Side-chain replacements in a nanobody designed against an ArsR family regulator

The starting design was a nanobody of 121 residues, modelled with all three complementarity-determining regions (CDRs) and part of its framework lying against a bacterial transcriptional regulator of the ArsR family.

Target sequence: MTRKRIDIDLLFHALGDRTRRAMLDRLSRGPVSVSQLAEPLGITLTAVGQHLEILEACGLAITEKVGRVRTCRMASAGLDALELWVQNHRTEWEQRADRLQMLIEDEEPQSPAAARQKPRAARRKRQA

Starting nanobody sequence: QWQLVESGGGLVQAGGSLRLSCTASGFTINEQFMAWYRQTAGNEREWVAFILRSGATDYAKSVKGRFTISRDNAKNTVYLQMNSLKPEDTAVYYCATTVWDAETDEVNYYWGQGTPVTVSS

The two are predicted to dock like this:
Amino acid sequence: MTRKRIDIDLLFHALGDRTRRAMLDRLSRGPVSVSQLAEPLGITLTAVGQHLEILEACGLAITEKVGRVRTCRMASAGLDALELWVQNHRTEWEQRADRLQMLIEDEEPQSPAAARQKPRAARRKRQA
Amino acid sequence: QWQLVESGGGLVQAGGSLRLSCTASGFTINEQFMAWYRQTAGNEREWVAFILRSGATDYAKSVKGRFTISRDNAKNTVYLQMNSLKPEDTAVYYCATTVWDAETDEVNYYWGQGTPVTVSS
Repeated sequence: MTRKRIDIDLLFHALGDRTRRAMLDRLSRGPVSVSQLAEPLGITLTAVGQHLEILEACGLAITEKVGRVRTCRMASAGLDALELWVQNHRTEWEQRADRLQMLIEDEEPQSPAAARQKPRAARRKRQA
Repeated sequence: QWQLVESGGGLVQAGGSLRLSCTASGFTINEQFMAWYRQTAGNEREWVAFILRSGATDYAKSVKGRFTISRDNAKNTVYLQMNSLKPEDTAVYYCATTVWDAETDEVNYYWGQGTPVTVSS
């Protein structure tokens, strides 16, 4: 048994569907019954159930029974995976920029300021 | 405890066919989302096909029309029929399911050990 990673290809497949994105938009505003999710989308409860199963498989939604009602809500695992994917692609670029900034700061005045003070003292003598 | 065991991989010439099997133990496959994934050398695993609890199926664009996912509930086994194989289908193929853990709010993936498929040109 191995766990773990939300598959990024399945995640993007799930997000590539307009109906599933509309469902996620509604779920982002709070939990809702499955029938309340289906009505404004104009699709059958069976179709909503199939879409929810796909969203659940990639950690974007969860359906649970609250009393006698099936309620669906947004889930964090898929969002975390998407965020990590975005961060990884940005972070390589940002880490390269940060390394350049650290190189500039390390070459700046901790060592050269001390060396420059010697020449400055010599210059001041001559100005007098 | 839940286990998935893939079999049926091997070496096949381009244009050929192969059928992969995935036998589950510890749970009933028609009560779970079931999927096939594959992994090529140096890359992350990619989704290939799924079959929903309802029996509905879908496929990655690269395999649609060539691969068919199905299941035999009596054998607790999921299949991937691969036709018109291409060298780019060469990969280790994994069967998987997902389980929601309500206490941790996490999706846990269960994979098998994989079955290698090589498609020669």

All structures and effects described here were computed, and remain plausible predictions untested by experiment. Residues are numbered sequentially along each chain, without an antibody numbering scheme.

The nanobody's Phe33, Trp47, Phe50 and Leu52 covered a helical surface formed by the target's Leu10, His13, Gln50, Glu53, Ile54 and Ala57, where Arg53 and Asp58 of CDR2 added polar contacts. CDR3 reached the target's N-terminal segment and its strand residues Ile62 and Arg73. Each variant was made from, and compared with, the best design so far, called the template.

The first variant had serine in place of Phe33, a CDR1 residue that rested against the target's Leu10 and Ala57. Predicted affinity was far lower, and the variant could not be placed reliably on the target. A small polar side chain probably could not cover the nonpolar patch beneath the ring.

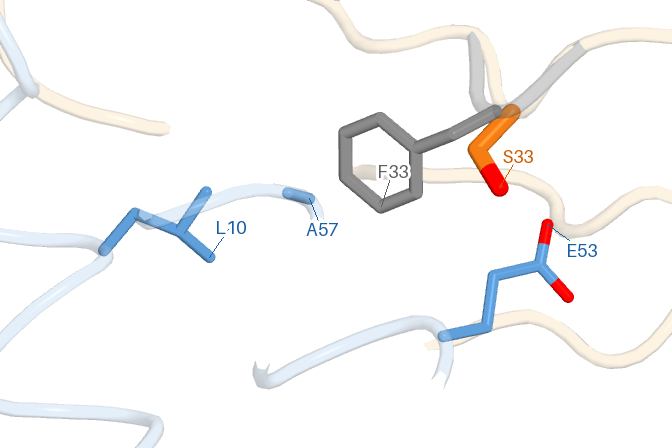
Serine in place of Phe33, overlaid on the template's pose, with the old side chain gray, the new one orange and target Leu10, Glu53 and Ala57 blue. Dashes in these pictures mark polar contacts in a single prediction; a bond that most other predictions lack is treated as absent in the text.

Glutamine was tried in place of Ser54, a CDR2 residue that only grazed the target's Gln50 and Glu53. The replacement was predicted to be advantageous, and this variant became the template. Glutamine made the same marginal contacts, while the neighbouring Arg53 lost its salt bridge to target Glu56, so the contacts did not explain the gain.

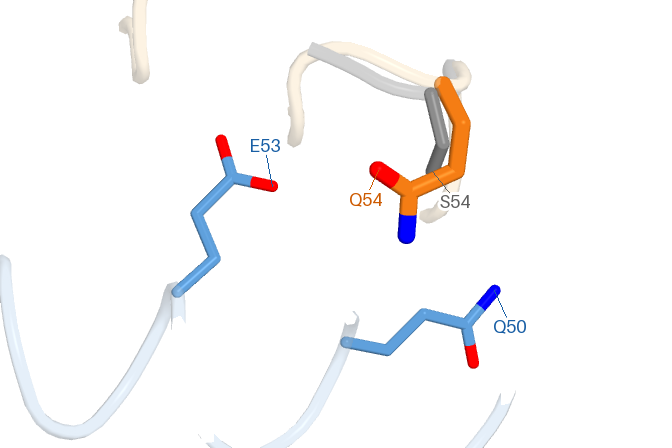
Glutamine in place of Ser54, beside target Gln50 and Glu53.

The next variant combined leucine in place of Phe33 with histidine in place of Tyr109 in CDR3. In the template, Phe33 lay against target Glu53 and Ala57, and Tyr109 formed a hydrogen bond to the backbone of that alanine. The pair was predicted to be severely damaging, and no dependable binding arrangement emerged. Both new side chains were smaller and may have fallen short of the target, but their effects could not be separated.

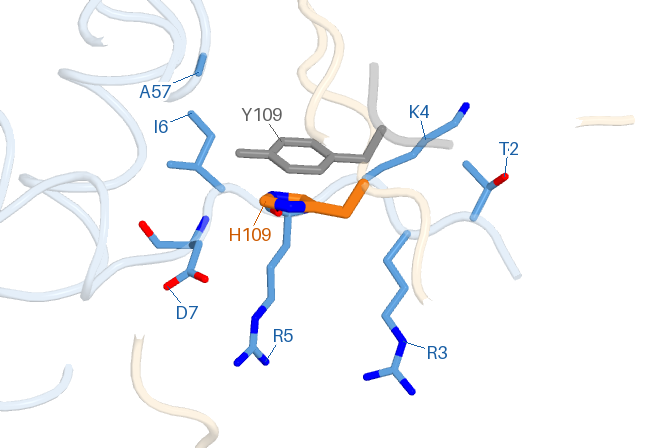
Histidine in place of Tyr109, with target residues Thr2 to Asp7 and Ala57.

Asparagine in place of Phe33 was paired with serine in place of Thr98. The phenyl ring had covered target Glu53 and Ala57, whereas Thr98, in CDR3, scarcely reached the alanine. Predicted affinity was much lower, and the nanobody's position became uncertain. Loss of the ring was the likelier cause, given the result with serine at position 33, although the second replacement may have contributed.

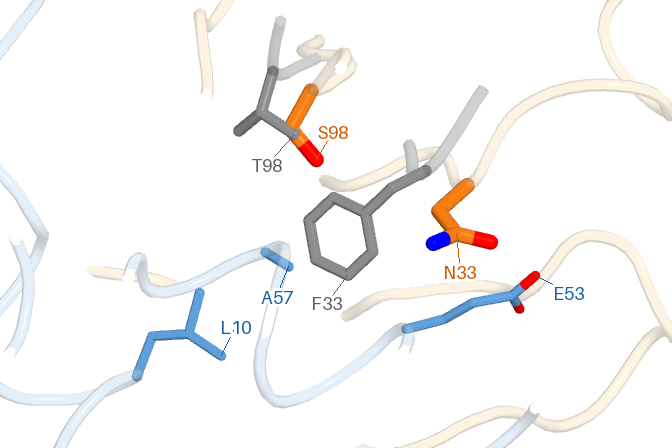
Asparagine in place of Phe33 and serine in place of Thr98, near target Leu10, Glu53 and Ala57.

Another variant carried lysine in place of Arg53 in CDR2 and glutamate in place of Asp105 in CDR3. The old residues formed salt bridges with target Glu53 and Arg73, respectively. Predicted affinity was higher, and both replacements passed into the template. Lys53 retained the arginine's backbone hydrogen bond and packing with target Glu53, while Glu105 only brushed target Arg73 and Ala77. Both charges were preserved, yet neither salt bridge appeared in this model, leaving no evident structural reason for the improvement.

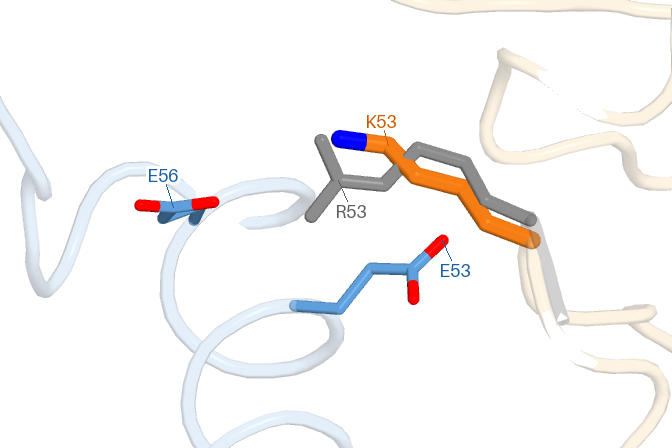
Lysine in place of Arg53, beside target Glu53 and Glu56.

Aspartate was then put in place of Leu52, the CDR2 residue nestled against Gln50, Glu53 and Ile54 on a target helix. This was predicted to be highly damaging, and the complex could not be modelled with confidence. The replacement removed nonpolar surface and would have brought a negative charge near target Glu53, both plausible costs.

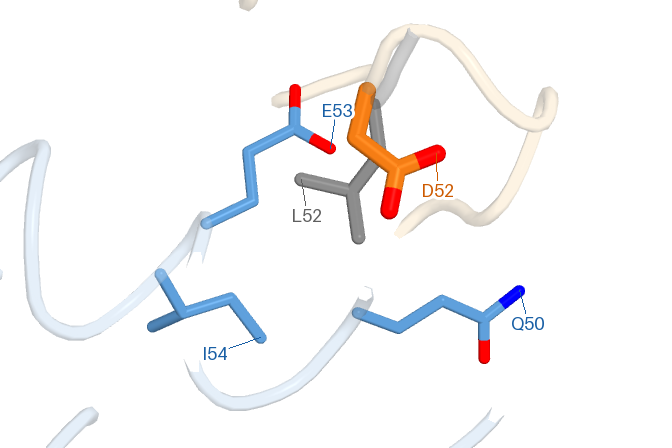
Aspartate in place of Leu52, overlaid on the template's pose with target Gln50, Glu53 and Ile54.

Alanine in place of Leu52 altered the same contact with the target helix. Predicted affinity was far below the template's, again without a reliable placement. Since alanine carries no charge, repulsion alone could not account for the sensitivity of this position. The bulk of leucine apparently mattered too.

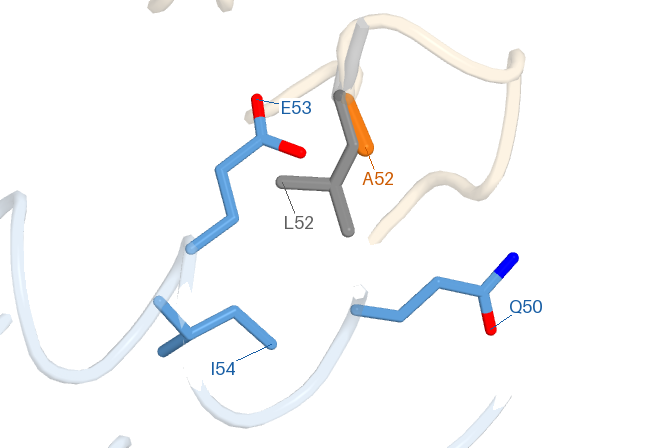
Alanine in place of Leu52, overlaid on the template's pose with target Gln50, Glu53 and Ile54.

Two CDR2 replacements came together, methionine in place of Phe50 and histidine in place of Asp58. Phe50 had spanned target Leu10 and Ile54, and Asp58 had been hydrogen-bonded to target His13. The combination was predicted to be very damaging. The nanobody sat differently, with Met50 retaining only the contact with Ile54 and His58 bonding to target Glu53 instead of His13. Losing those holds on the target's Leu10 and His13 may have allowed the shift, though neither replacement was tested alone.

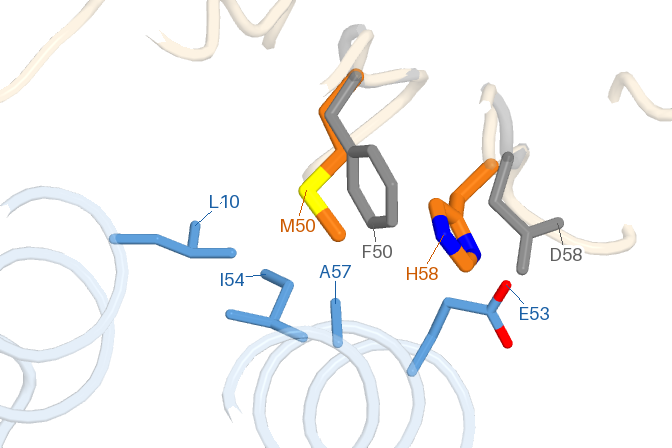
Methionine in place of Phe50 and histidine in place of Asp58, with the template overlaid on the variant's pose near target Leu10, Glu53, Ile54 and Ala57.

Serine in place of Tyr59 was combined with threonine in place of Trp100. Tyr59, in CDR2, hardly met target His13, while Trp100, in CDR3, leaned on target Ile62 and Ala75. This variant had higher predicted affinity and became the template. Ser59 stayed peripheral, but Thr100 kept the Ile62 contact and added a hydrogen bond to the backbone of target Glu56. Elsewhere, the backbone of Ala102 bonded to target Arg73, Glu105 met target Ile62, and Trp47 met target Asp7. The smaller residue at position 100 may have let CDR3 settle closer, although the gain could be assigned only to the pair.

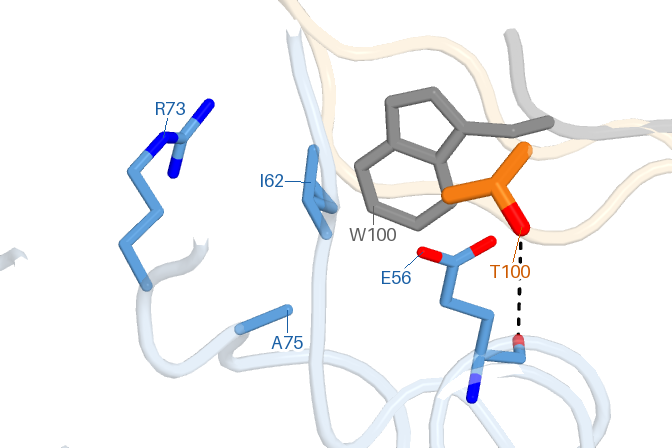
Threonine in place of Trp100, among target Glu56, Ile62, Arg73 and Ala75.

Tryptophan was next put in place of Leu52, which still lay against target Gln50, Glu53 and Ile54. Predicted affinity was sharply lower, and the model gave no trustworthy arrangement of the two proteins. The indole ring was probably too large for a space that suited leucine.

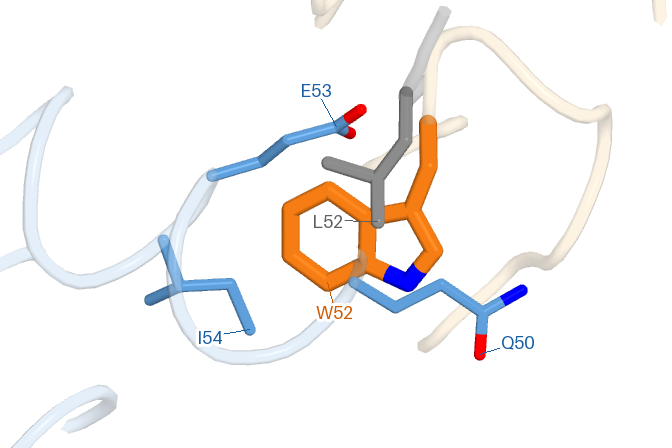
Tryptophan in place of Leu52, beside target Gln50, Glu53 and Ile54.

A further variant had arginine in place of Lys53 and tyrosine in place of Asp58, residues that touched and hydrogen-bonded to target Glu53 and His13, respectively. Together they were predicted to be damaging. Arg53 formed a salt bridge with target Glu53 but approached the like charge of target Arg70. Tyr58 lay against target Ile54, leaving His13 without its bond. In the framework, Trp47 lost its packing and backbone hydrogen bond with target Asp7, while Tyr37 gained a bond to that residue. The losses apparently outweighed the additions.

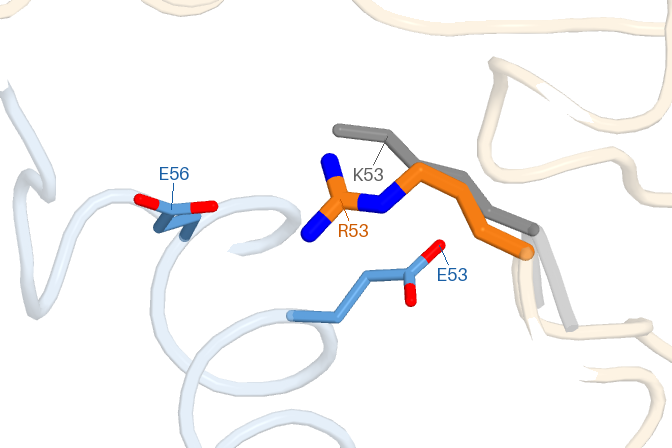
Arginine in place of Lys53, near target Glu53 and Glu56.

Glutamate in place of Phe33 was accompanied by serine in place of Thr98, changing the ring over target Glu53 and Ala57 and the threonine at the edge of that patch. Predicted affinity was far lower, with no well-defined complex. A carboxylate would probably be a poor neighbour for target Glu53, but the similar results with uncharged residues suggested that the missing ring was reason enough.

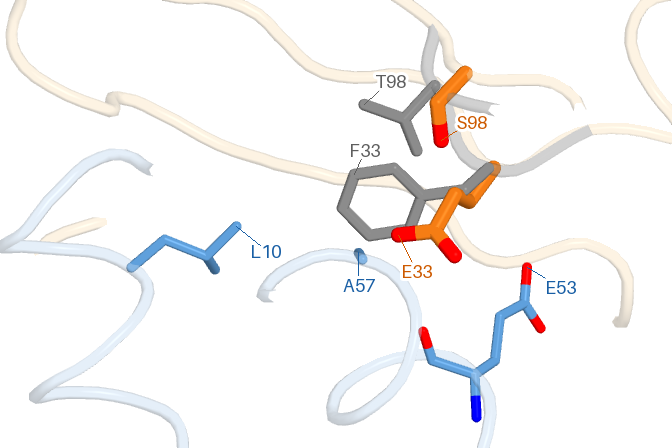
Glutamate in place of Phe33 and serine in place of Thr98, overlaid on the template's pose with target Leu10, Glu53 and Ala57.

Isoleucine in place of Leu52 was tried with arginine in place of Tyr109. The leucine touched target Gln50, Glu53 and Ile54, and the tyrosine now rested on target Lys4. Predicted affinity was lower. Ile52 no longer reached Ile54, and Arg109 exchanged the Lys4 contact for a hydrogen bond to the backbone of target Arg5. Other nanobody residues adjusted, with Phe33, Gln54 and Thr98 gaining contacts and Trp47, Asp58 and Thr100 losing some packing. Isoleucine branches nearer the backbone than leucine and may have fitted the helix less well, but the arginine could also have been responsible.

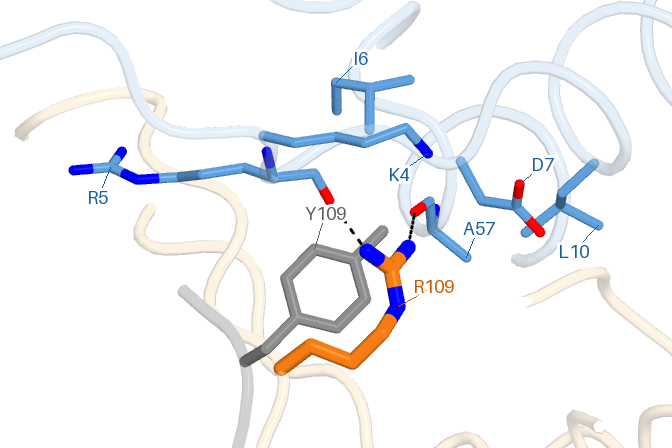
Arginine in place of Tyr109, with target Lys4 to Asp7, Leu10 and Ala57.

In CDR3, serines were put in place of both Thr100 and Asp101. Thr100 bonded to the backbone of target Glu56 and pressed against target Ile62, which Asp101 only skimmed. The pair was predicted to be tolerated, with no clear gain, so the template was retained. Ser100 kept the hydrogen bond but lost the packing, and Glu105 shifted its packing from target Ala75 to Arg73. The hydroxyl shared by serine and threonine thus seemed more useful than threonine's methyl group.

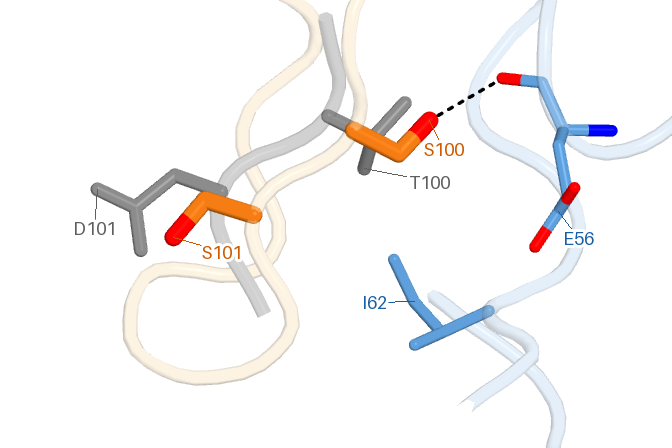
Serines in place of Thr100 and Asp101, beside target Glu56 and Ile62.

Threonine in place of Asp58 and isoleucine in place of Ser59 changed the residues facing target His13, which the aspartate hydrogen-bonded and the serine lightly touched. This variant had lower predicted affinity. Thr58 made only glancing contact with His13, and Ile59 had no persistent partner. Trp47 again lost its hold on target Asp7 as Tyr37 gained a bond there. The aspartate's carboxylate was probably the better partner for the histidine, although an effect of Ile59 could not be excluded.

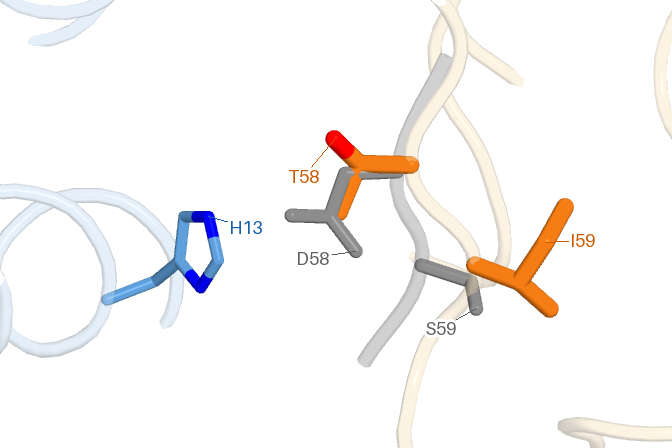
Threonine in place of Asp58 and isoleucine in place of Ser59, near target His13.

Tyrosine in place of Leu52 was combined with lysine in place of Val107. The leucine lay on the target helix bearing Ile54, and the valine, in CDR3, touched target Ile6. The predicted damage was severe, and no convincing placement was found. Tyrosine may have crowded the helix as proposed for tryptophan, while lysine would have put a charge at a nonpolar contact.

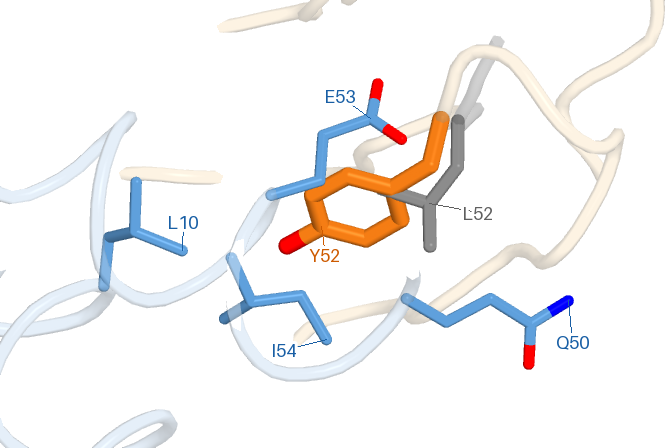
Tyrosine in place of Leu52, overlaid on the template's pose with target Leu10, Gln50, Glu53 and Ile54.

Arginine in place of Lys53 was also examined alone. The lysine lay against target Glu53 and bonded to it through the nanobody backbone. Predicted affinity was essentially unchanged, and the template kept lysine. Arginine preserved both contacts and added a salt bridge to Glu53, while Trp47 lost its packing against target Asp7. This suggested that Tyr58 had caused the earlier decline when paired with arginine.

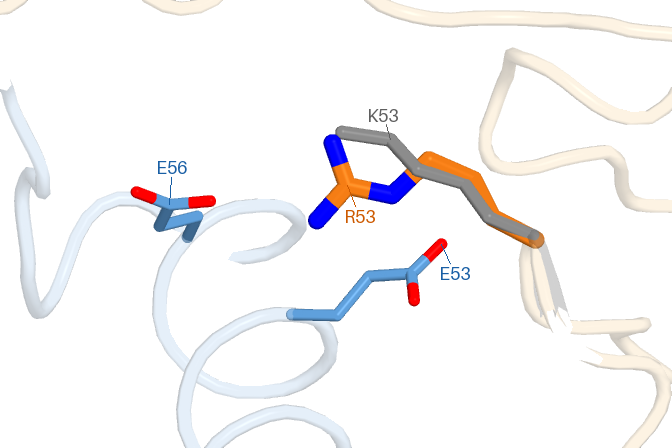
Arginine in place of Lys53, with target Glu53 and Glu56.

The best design overall therefore carried Lys53, Gln54, Ser59, Thr100 and Glu105. Its predicted affinity was far higher than that of the starting design, and its interface was modelled with confidence.

Its sequence was: QWQLVESGGGLVQAGGSLRLSCTASGFTINEQFMAWYRQTAGNEREWVAFILKQGATDSAKSVKGRFTISRDNAKNTVYLQMNSLKPEDTAVYYCATTVTDAETEEVNYYWGQGTPVTVSS

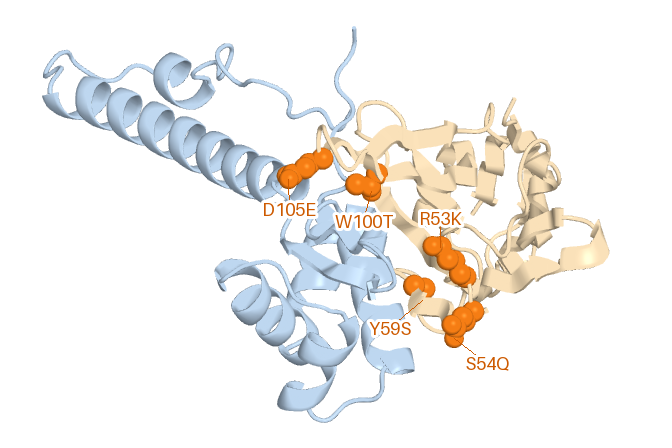
The whole final complex, with the target pale blue, the nanobody pale orange and the side chains that differ from the start shown as orange spheres.

Taken together, the predictions favored a closely fitted nonpolar surface over the target's helices, with an aromatic ring at nanobody position 33 and leucine at 52, supported by Trp47 and Phe50. Every variant that altered Phe33 or Leu52 had lower predicted affinity. Small or polar residues at either position were disfavored, as were large rings at 52. Aspartate was preferred at 58, facing target His13, although that evidence came from paired replacements, as did the case for keeping Phe50, Val107 and Tyr109.

Around this core, the predictions accepted lysine or arginine at 53 and preferred glutamine to serine at 54. In CDR3 they favored designs with a small hydroxyl residue at 100, bonded to the backbone of target Glu56, and glutamate at 105, which in the final model formed a salt bridge with target Arg73 and hydrogen-bonded to target Ser76. They did not favor new polar contacts gained at the expense of the packing on the target's helices or the bond to its His13.